# Designing a minibinder around K103 on a GDSL-type esterase/lipase

K103 is the residue to understand first on this site. It is a lysine on a target helix, with greasy neighbors on both sides (L69 one way, A107 and L110 the other) and the acidic E6 nearby. A binder has to satisfy a positive charge and cover a nonpolar surface at once.

The target is a GDSL-type esterase/lipase family protein from Bacillales, and the chain shown may be one domain of it. The binder is a 73-residue minibinder. Structures and outcomes alike come from a structure prediction model, so treat every effect on binding here as a reasonable guess, not a measurement.

Target sequence: MSETKENVEFLSIPMYKSRMSLFEVLPILKKGVVFVGDSLTQRNHWQEFFPAQTVLNRGIDSDRSLGVLSRLDHIVSLEPRKIFLMIGINDINDKRDIERIQKNYEAIILRIKSELPATELYIQSVLPVNNSVYNHPINNKDVKTLNMKLAELAERNTVKFIDIYPHVLKENELDEKYTVDGCHLSGQGYAAWIDFIKEYVNEIV

Starting binder sequence: VNREKLAAILEALYEGDRERARELASELPGATVRMNSDGSAEVEWEGKTYFADMADLFIVKAEAIRERRRLER

Backbone model:
Amino acid sequence: MSETKENVEFLSIPMYKSRMSLFEVLPILKKGVVFVGDSLTQRNHWQEFFPAQTVLNRGIDSDRSLGVLSRLDHIVSLEPRKIFLMIGINDINDKRDIERIQKNYEAIILRIKSELPATELYIQSVLPVNNSVYNHPINNKDVKTLNMKLAELAERNTVKFIDIYPHVLKENELDEKYTVDGCHLSGQGYAAWIDFIKEYVNEIV
Amino acid sequence: VNREKLAAILEALYEGDRERARELASELPGATVRMNSDGSAEVEWEGKTYFADMADLFIVKAEAIRERRRLER
Repeated sequence: MSETKENVEFLSIPMYKSRMSLFEVLPILKKGVVFVGDSLTQRNHWQEFFPAQTVLNRGIDSDRSLGVLSRLDHIVSLEPRKIFLMIGINDINDKRDIERIQKNYEAIILRIKSELPATELYIQSVLPVNNSVYNHPINNKDVKTLNMKLAELAERNTVKFIDIYPHVLKENELDEKYTVDGCHLSGQGYAAWIDFIKEYVNEIV
Repeated sequence: VNREKLAAILEALYEGDRERARELASELPGATVRMNSDGSAEVEWEGKTYFADMADLFIVKAEAIRERRRLER
């Protein structure tokens, strides 16, 4: 299918619909710290790591950059103090053109900056996978390439980029102690992620 | 003003409202709308191509906000 034709079939995936319907009925808790992403974000208990903060989990299993863009109205309605975004591994798994992923990120950044000028947006590098444990079509070279483009995009837009990727590697793959299936994180994997971002989450501005 | 018109054209194309898109395009000098057989669409304006997709629509909307703010100073 052509990369110029937008594929929105993910809107029909039951998990996406289920999570969006939940978000629609949740109370609006403004000025919180909002975590946005895919299954890595959805499956963590962020509030328990940050008990002094108002923390909102807006991860959706299997989500991709276009899915975040599609639900951005909801994120904006929360009027967040901080947004922590990690998205892109499922785009790569779907073999999306990296330039297209980058364009989706640019749209997200520009929209947040225009509608939420007081919000601090943190772009987190997409984490590596471990293919020696599992066989799937993700190549860490593509993840590294995306992260280089994201770092450049963040710098260009004066948005913070938190480069977690190199710190979770062993032999150029996601360290086996940090994963349970080569992609999803163990408890140790989440602890490592938290260690890199906690200063930014807890910073009083 | 002109980026607001561009955003409206892209939004109409994205929603599949071809008649409205053409009507709006007649109000933006130099705009050329192209509708492709695969259902995609684009606008050429001032030497740039804008696709009727969610990313370009939101980018142009953000640019329109900045344009309006500059004109109000």

In the starting model, the binder's helix 3 did most of the work. M54 sat on L66, L69 and S70, F58 on L69 and R111, I59 on E106, A107 and L110, and A62 on L110. D53 and D56 both formed salt bridges with K103, although D53 also sat close to the like-charged E6. Y14, on helix 1, hydrogen-bonded to E6.

## Helix 3 and the loop by T4 and K5

The first step was D38Y/I59T. D38, in a binder loop, made only slight contact with the target's T4 and K5, while I59 covered E106, A107 and L110. Against the best design so far, D38Y/I59T likely lost on binding, by a wide margin, and was dropped. The model no longer settled on a clear docked arrangement. Threonine offers less nonpolar surface than isoleucine, which may have contributed, but the pair can't be separated here.

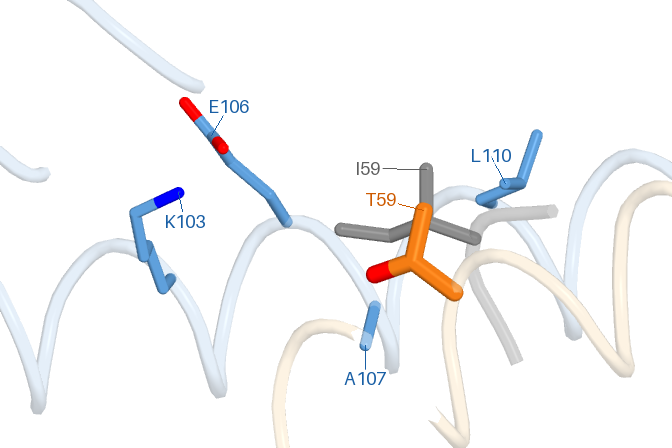
I59T in close-up, with the old side chain in gray, the new one in orange and target residues K103, E106, A107 and L110 in blue. Dashes in these pictures mark polar contacts in a single prediction; only those that persist from model to model count as bonds in the text.

Next came M54Q. M54 lay on L66, L69 and S70, and its backbone hydrogen-bonded to E6. It was M54Q whose predicted consequences for binding came next: binding worsened greatly, and the substitution was not kept. The docking became uncertain, perhaps because a polar amide suits a leucine-lined surface poorly.

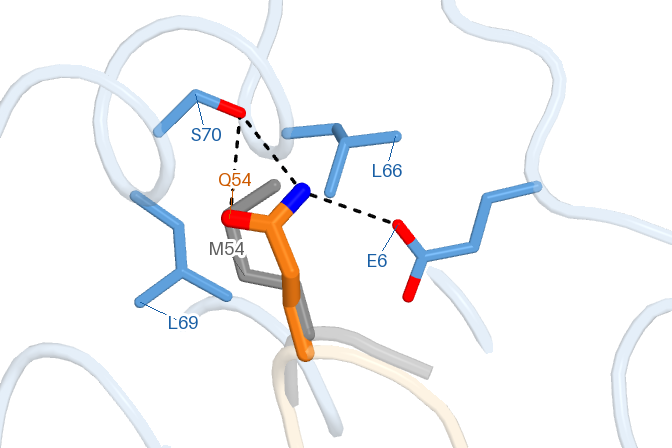
M54Q in close-up, with target residues E6, L66, L69 and S70.

The following step was F58D, replacing a ring that rested on L69 and R111. F58D probably impaired binding severely, by the model's estimate, so F58 stayed. No dependable placement came out of the prediction. Aspartate could in principle attract R111, but a charge beside L69 is a likely cost.

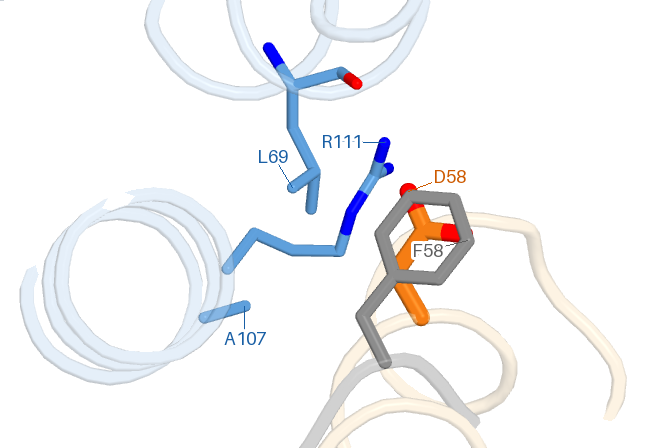
F58D in close-up, with target residues L69, A107 and R111.

Position 54 then came up again as M54L, starting from the same methionine contacts. Against the best design so far, M54L likely won on binding, and it became the new best. L54 still covered L69 and S70, and I59 now reached K103. However, the Y14 hydrogen bond to E6 and the D53 salt bridge with K103 both disappeared. The contacts don't explain the gain; they show only that leucine kept the position nonpolar.

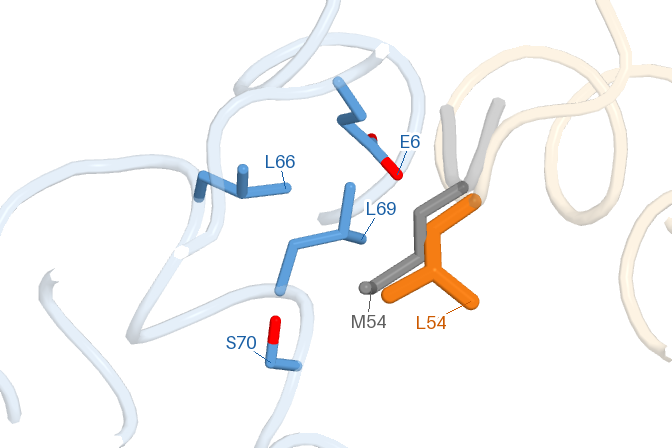
M54L in close-up, with target residues E6, L66, L69 and S70.

D38H/F58M followed. D38 lightly brushed S2, T4 and K5, and F58 still sat on L69 and R111. The predicted consequence of D38H/F58M was that binding worsened greatly, so neither substitution was carried forward. The model lost its grip on the binding mode. With two changes made together, neither can be blamed alone.

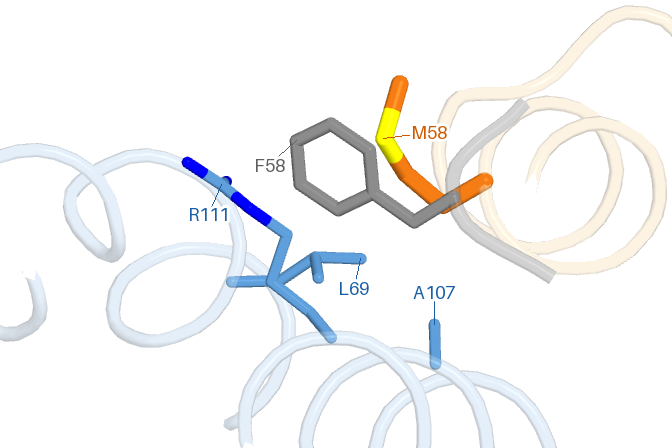
F58M in close-up, with target residues L69, A107 and R111.

## The K103 to L110 face

A55V/I59A changed two helix 3 neighbors. A55 sat against K103, and I59 covered K103, E106, A107 and L110. A55V/I59A probably impaired binding badly, in the model's view, and the best design so far stood. The complex was no longer predicted with any certainty. Alanine gives up much of isoleucine's nonpolar surface, but the added bulk at 55 could equally matter.

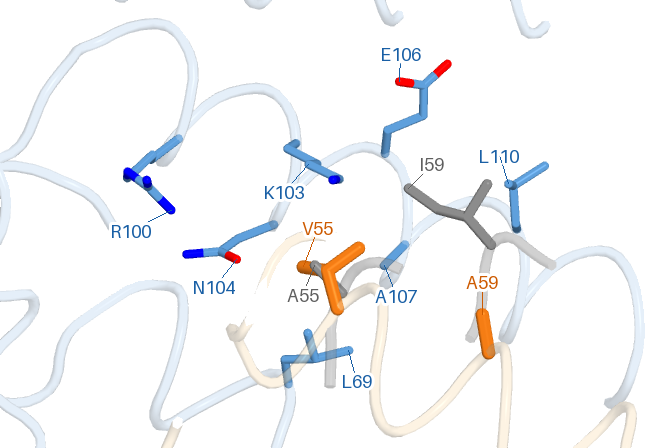
A55V/I59A in close-up, with target residues L69, R100, K103, N104, E106, A107 and L110.

E15D was a change on helix 1, where E15 had no steady contact with the target. Against the best design so far, E15D likely tied on binding and was not adopted. D15 made no steady contact either, and the acidic charge was unchanged, so little difference would be expected.

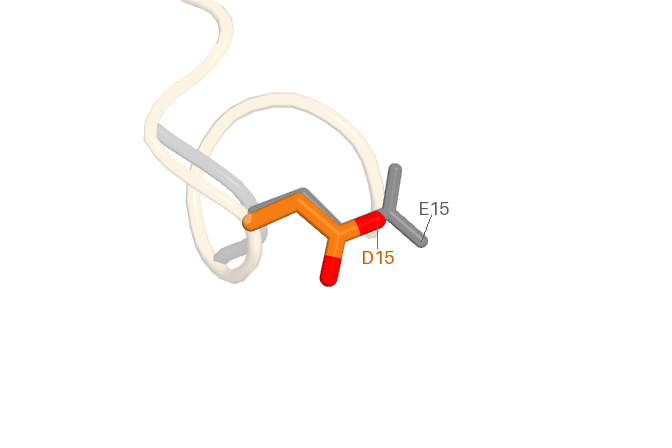
E15D in close-up, with no target residue near enough to be drawn.

A62L enlarged a small helix 3 residue that rested on L110. It was A62L whose consequences were modelled next: binding worsened greatly, and A62 was retained. The predicted pose became unreliable. Leucine is nonpolar too, so its size is the likelier problem.

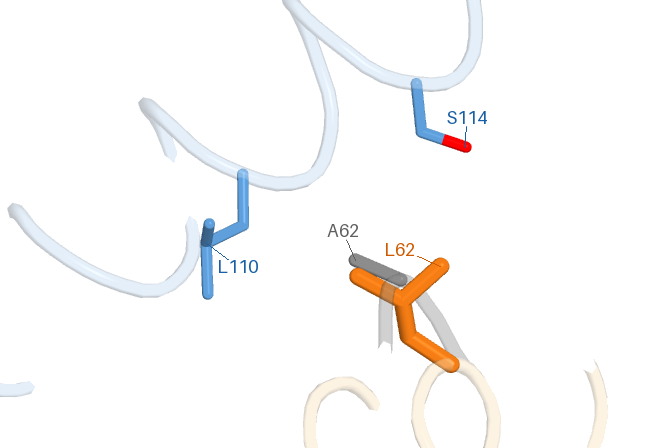
A62L in close-up, with target residues L110 and S114.

## The binder's loop and strand near the target's first residues

S37G altered a loop residue with no steady target contact. S37G probably made no difference to binding, as far as the model can tell, and was left out. G37 touched nothing steadily, though F58 now also reached L72. That extra contact came with no visible benefit.

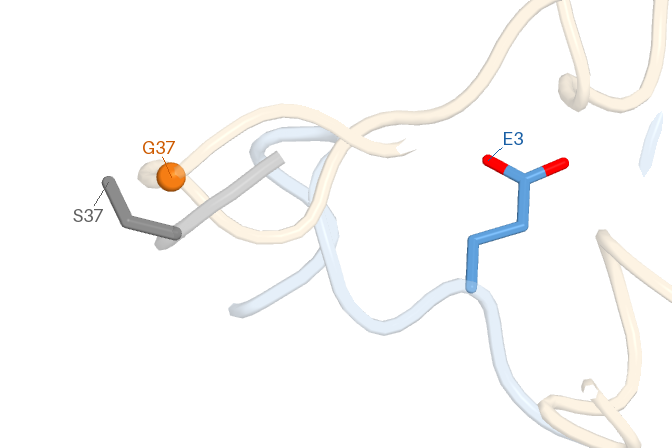
S37G in close-up, with target residue E3.

D38Y was then tested alone, at the loop position that lightly touched S2, T4 and K5. Against the best design so far, D38Y likely lost on binding, again heavily, and D38 stayed. The model gave no trustworthy docking. Tyrosine is bulkier and removes a negative charge near K5; either could be the cause.

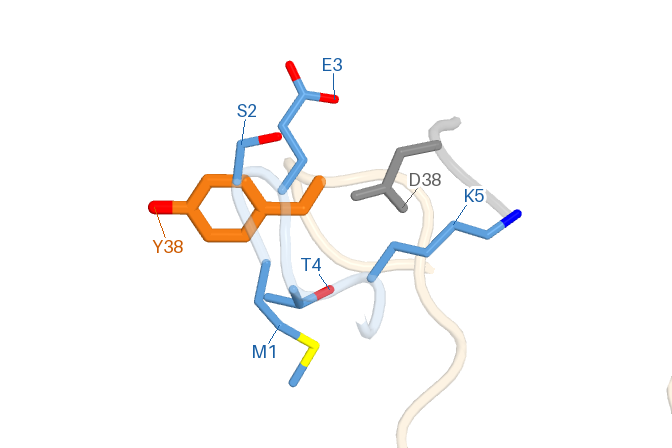
D38Y laid onto the earlier design's pose, with target residues M1, S2, E3, T4 and K5.

E42L concerned strand 2, where E42 just reached T4. For E42L, the predicted consequence was that binding held, and the substitution was not carried forward. L42 grazed S2 instead. One marginal contact replaced another, which fits the lack of change.

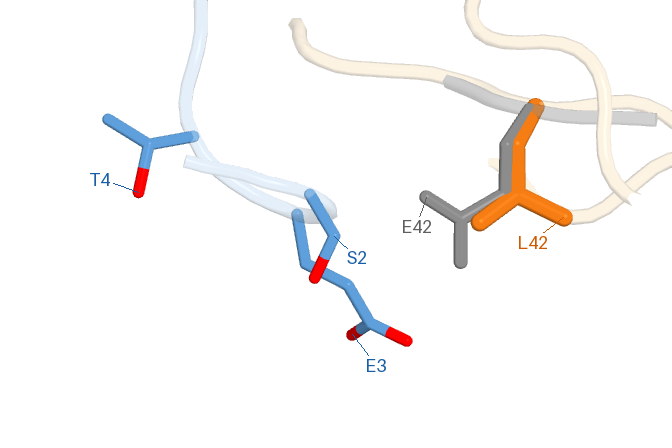
E42L in close-up, with target residues S2, E3 and T4.

## K103 again, and the far end of helix 3

A55L enlarged the alanine lying against K103. A55L probably impaired binding strongly, on the model's reckoning, so A55 remained. The interface could not be placed with confidence. As the side chain is still nonpolar, crowding is a reasonable inference.

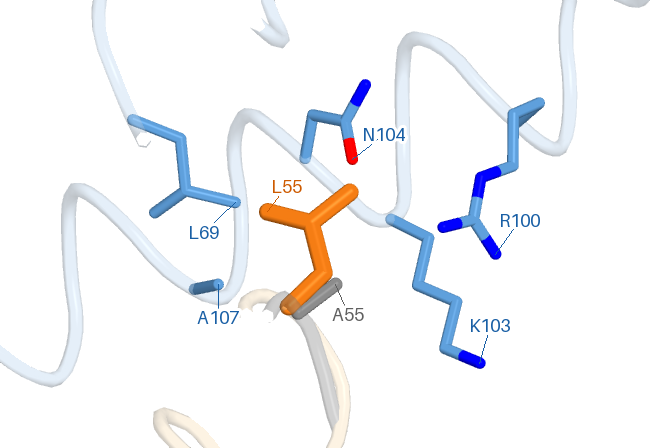
A55L laid onto the earlier design's pose, with target residues L69, R100, K103, N104 and A107.

E42D/R66M paired strand 2 with the later part of helix 3. E42 had only a faint contact with T4, and R66 only a faint one with L110. Against the best design so far, E42D/R66M likely won on binding, and both substitutions were carried forward. D42 had no steady contact, while M66 lightly touched L110 and S114. Elsewhere, L54 regained its backbone hydrogen bond to E6, F58 reached L72 and I65 reached S114. An uncharged side chain near L110 is a plausible help, but the pair was never split.

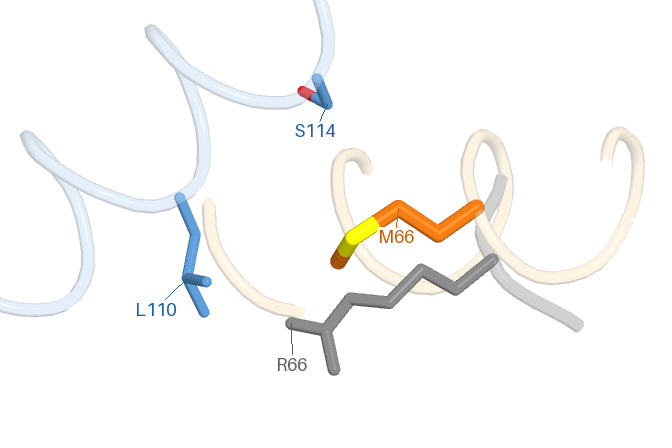
R66M in close-up, with target residues L110 and S114.

D56W replaced the acid that formed a salt bridge with K103. It was D56W whose effect was predicted next: binding worsened, though the interface was still modelled, and D56 was kept. W56 rested on K103 without the salt bridge, and F58 lost L72, even as L54 gained L66 and M66 gained S114. Losing the opposite charge is the likely reason.

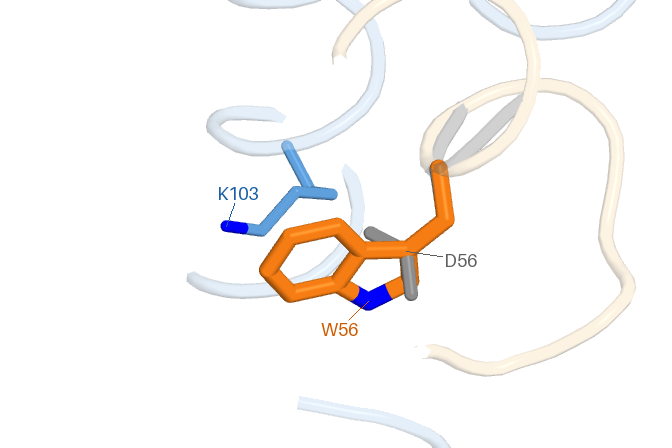
D56W in close-up, with target residue K103.

## The L69 and R111 patch

F58T returned to the phenylalanine, which by now covered L69, L72 and R111. F58T probably improved binding, according to the model, and became the new best. T58 touched L69, A107 and R111, giving up L72. L54 also reached L66 and M66 reached S114, while S40 lost K5. A small, uncharged side chain may suit this mixed patch, but the contacts alone don't settle it.

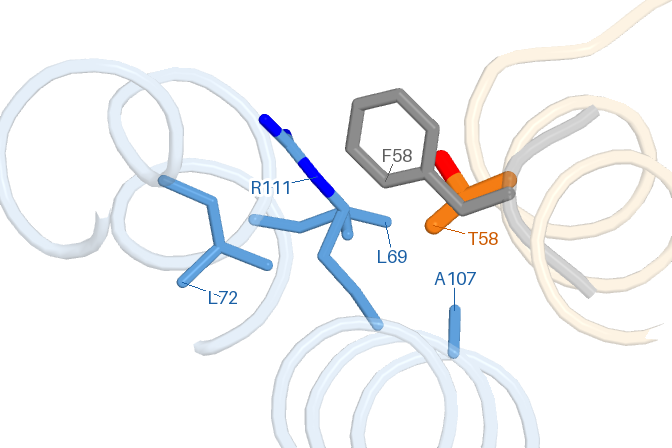
F58T in close-up, with target residues L69, L72, A107 and R111.

The overall best is therefore the starting design with M54L, E42D, R66M and F58T. It was predicted to bind far better than the start, with a confidently modelled interface.

Final binder sequence: VNREKLAAILEALYEGDRERARELASELPGATVRMNSDGSADVEWEGKTYFADLADLTIVKAEAIMERRRLER

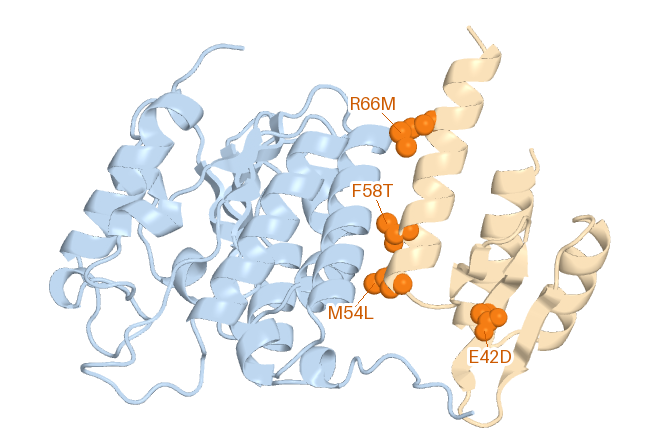
The whole final complex, with the target in pale blue, the binder in pale orange and the side chains that differ from the start as orange spheres.

## What this target wants from a binder

The predictions favor a helix that is nonpolar where it meets leucines and acidic where it meets K103. Position 54 wants a nonpolar side chain, leucine over methionine, and not glutamine. Position 56 wants an acid for K103; in the final model D53 also pairs with R100. Positions 55 and 62 are best left as alanine, since leucine was predicted to fail at both. Isoleucine at 59 covers K103 through L110 and looks worth keeping, though its smaller replacements were only tried alongside other changes.

At 58, threonine was favored over phenylalanine in the later background and aspartate was not; methionine remains unresolved. Keep D38, whose side chain hydrogen-bonds to the backbone of T4 in the final model. Methionine at 66 is promising but untested apart from E42D. Positions 15, 37 and 42 carry little of the interface, so changes there are expected to matter less.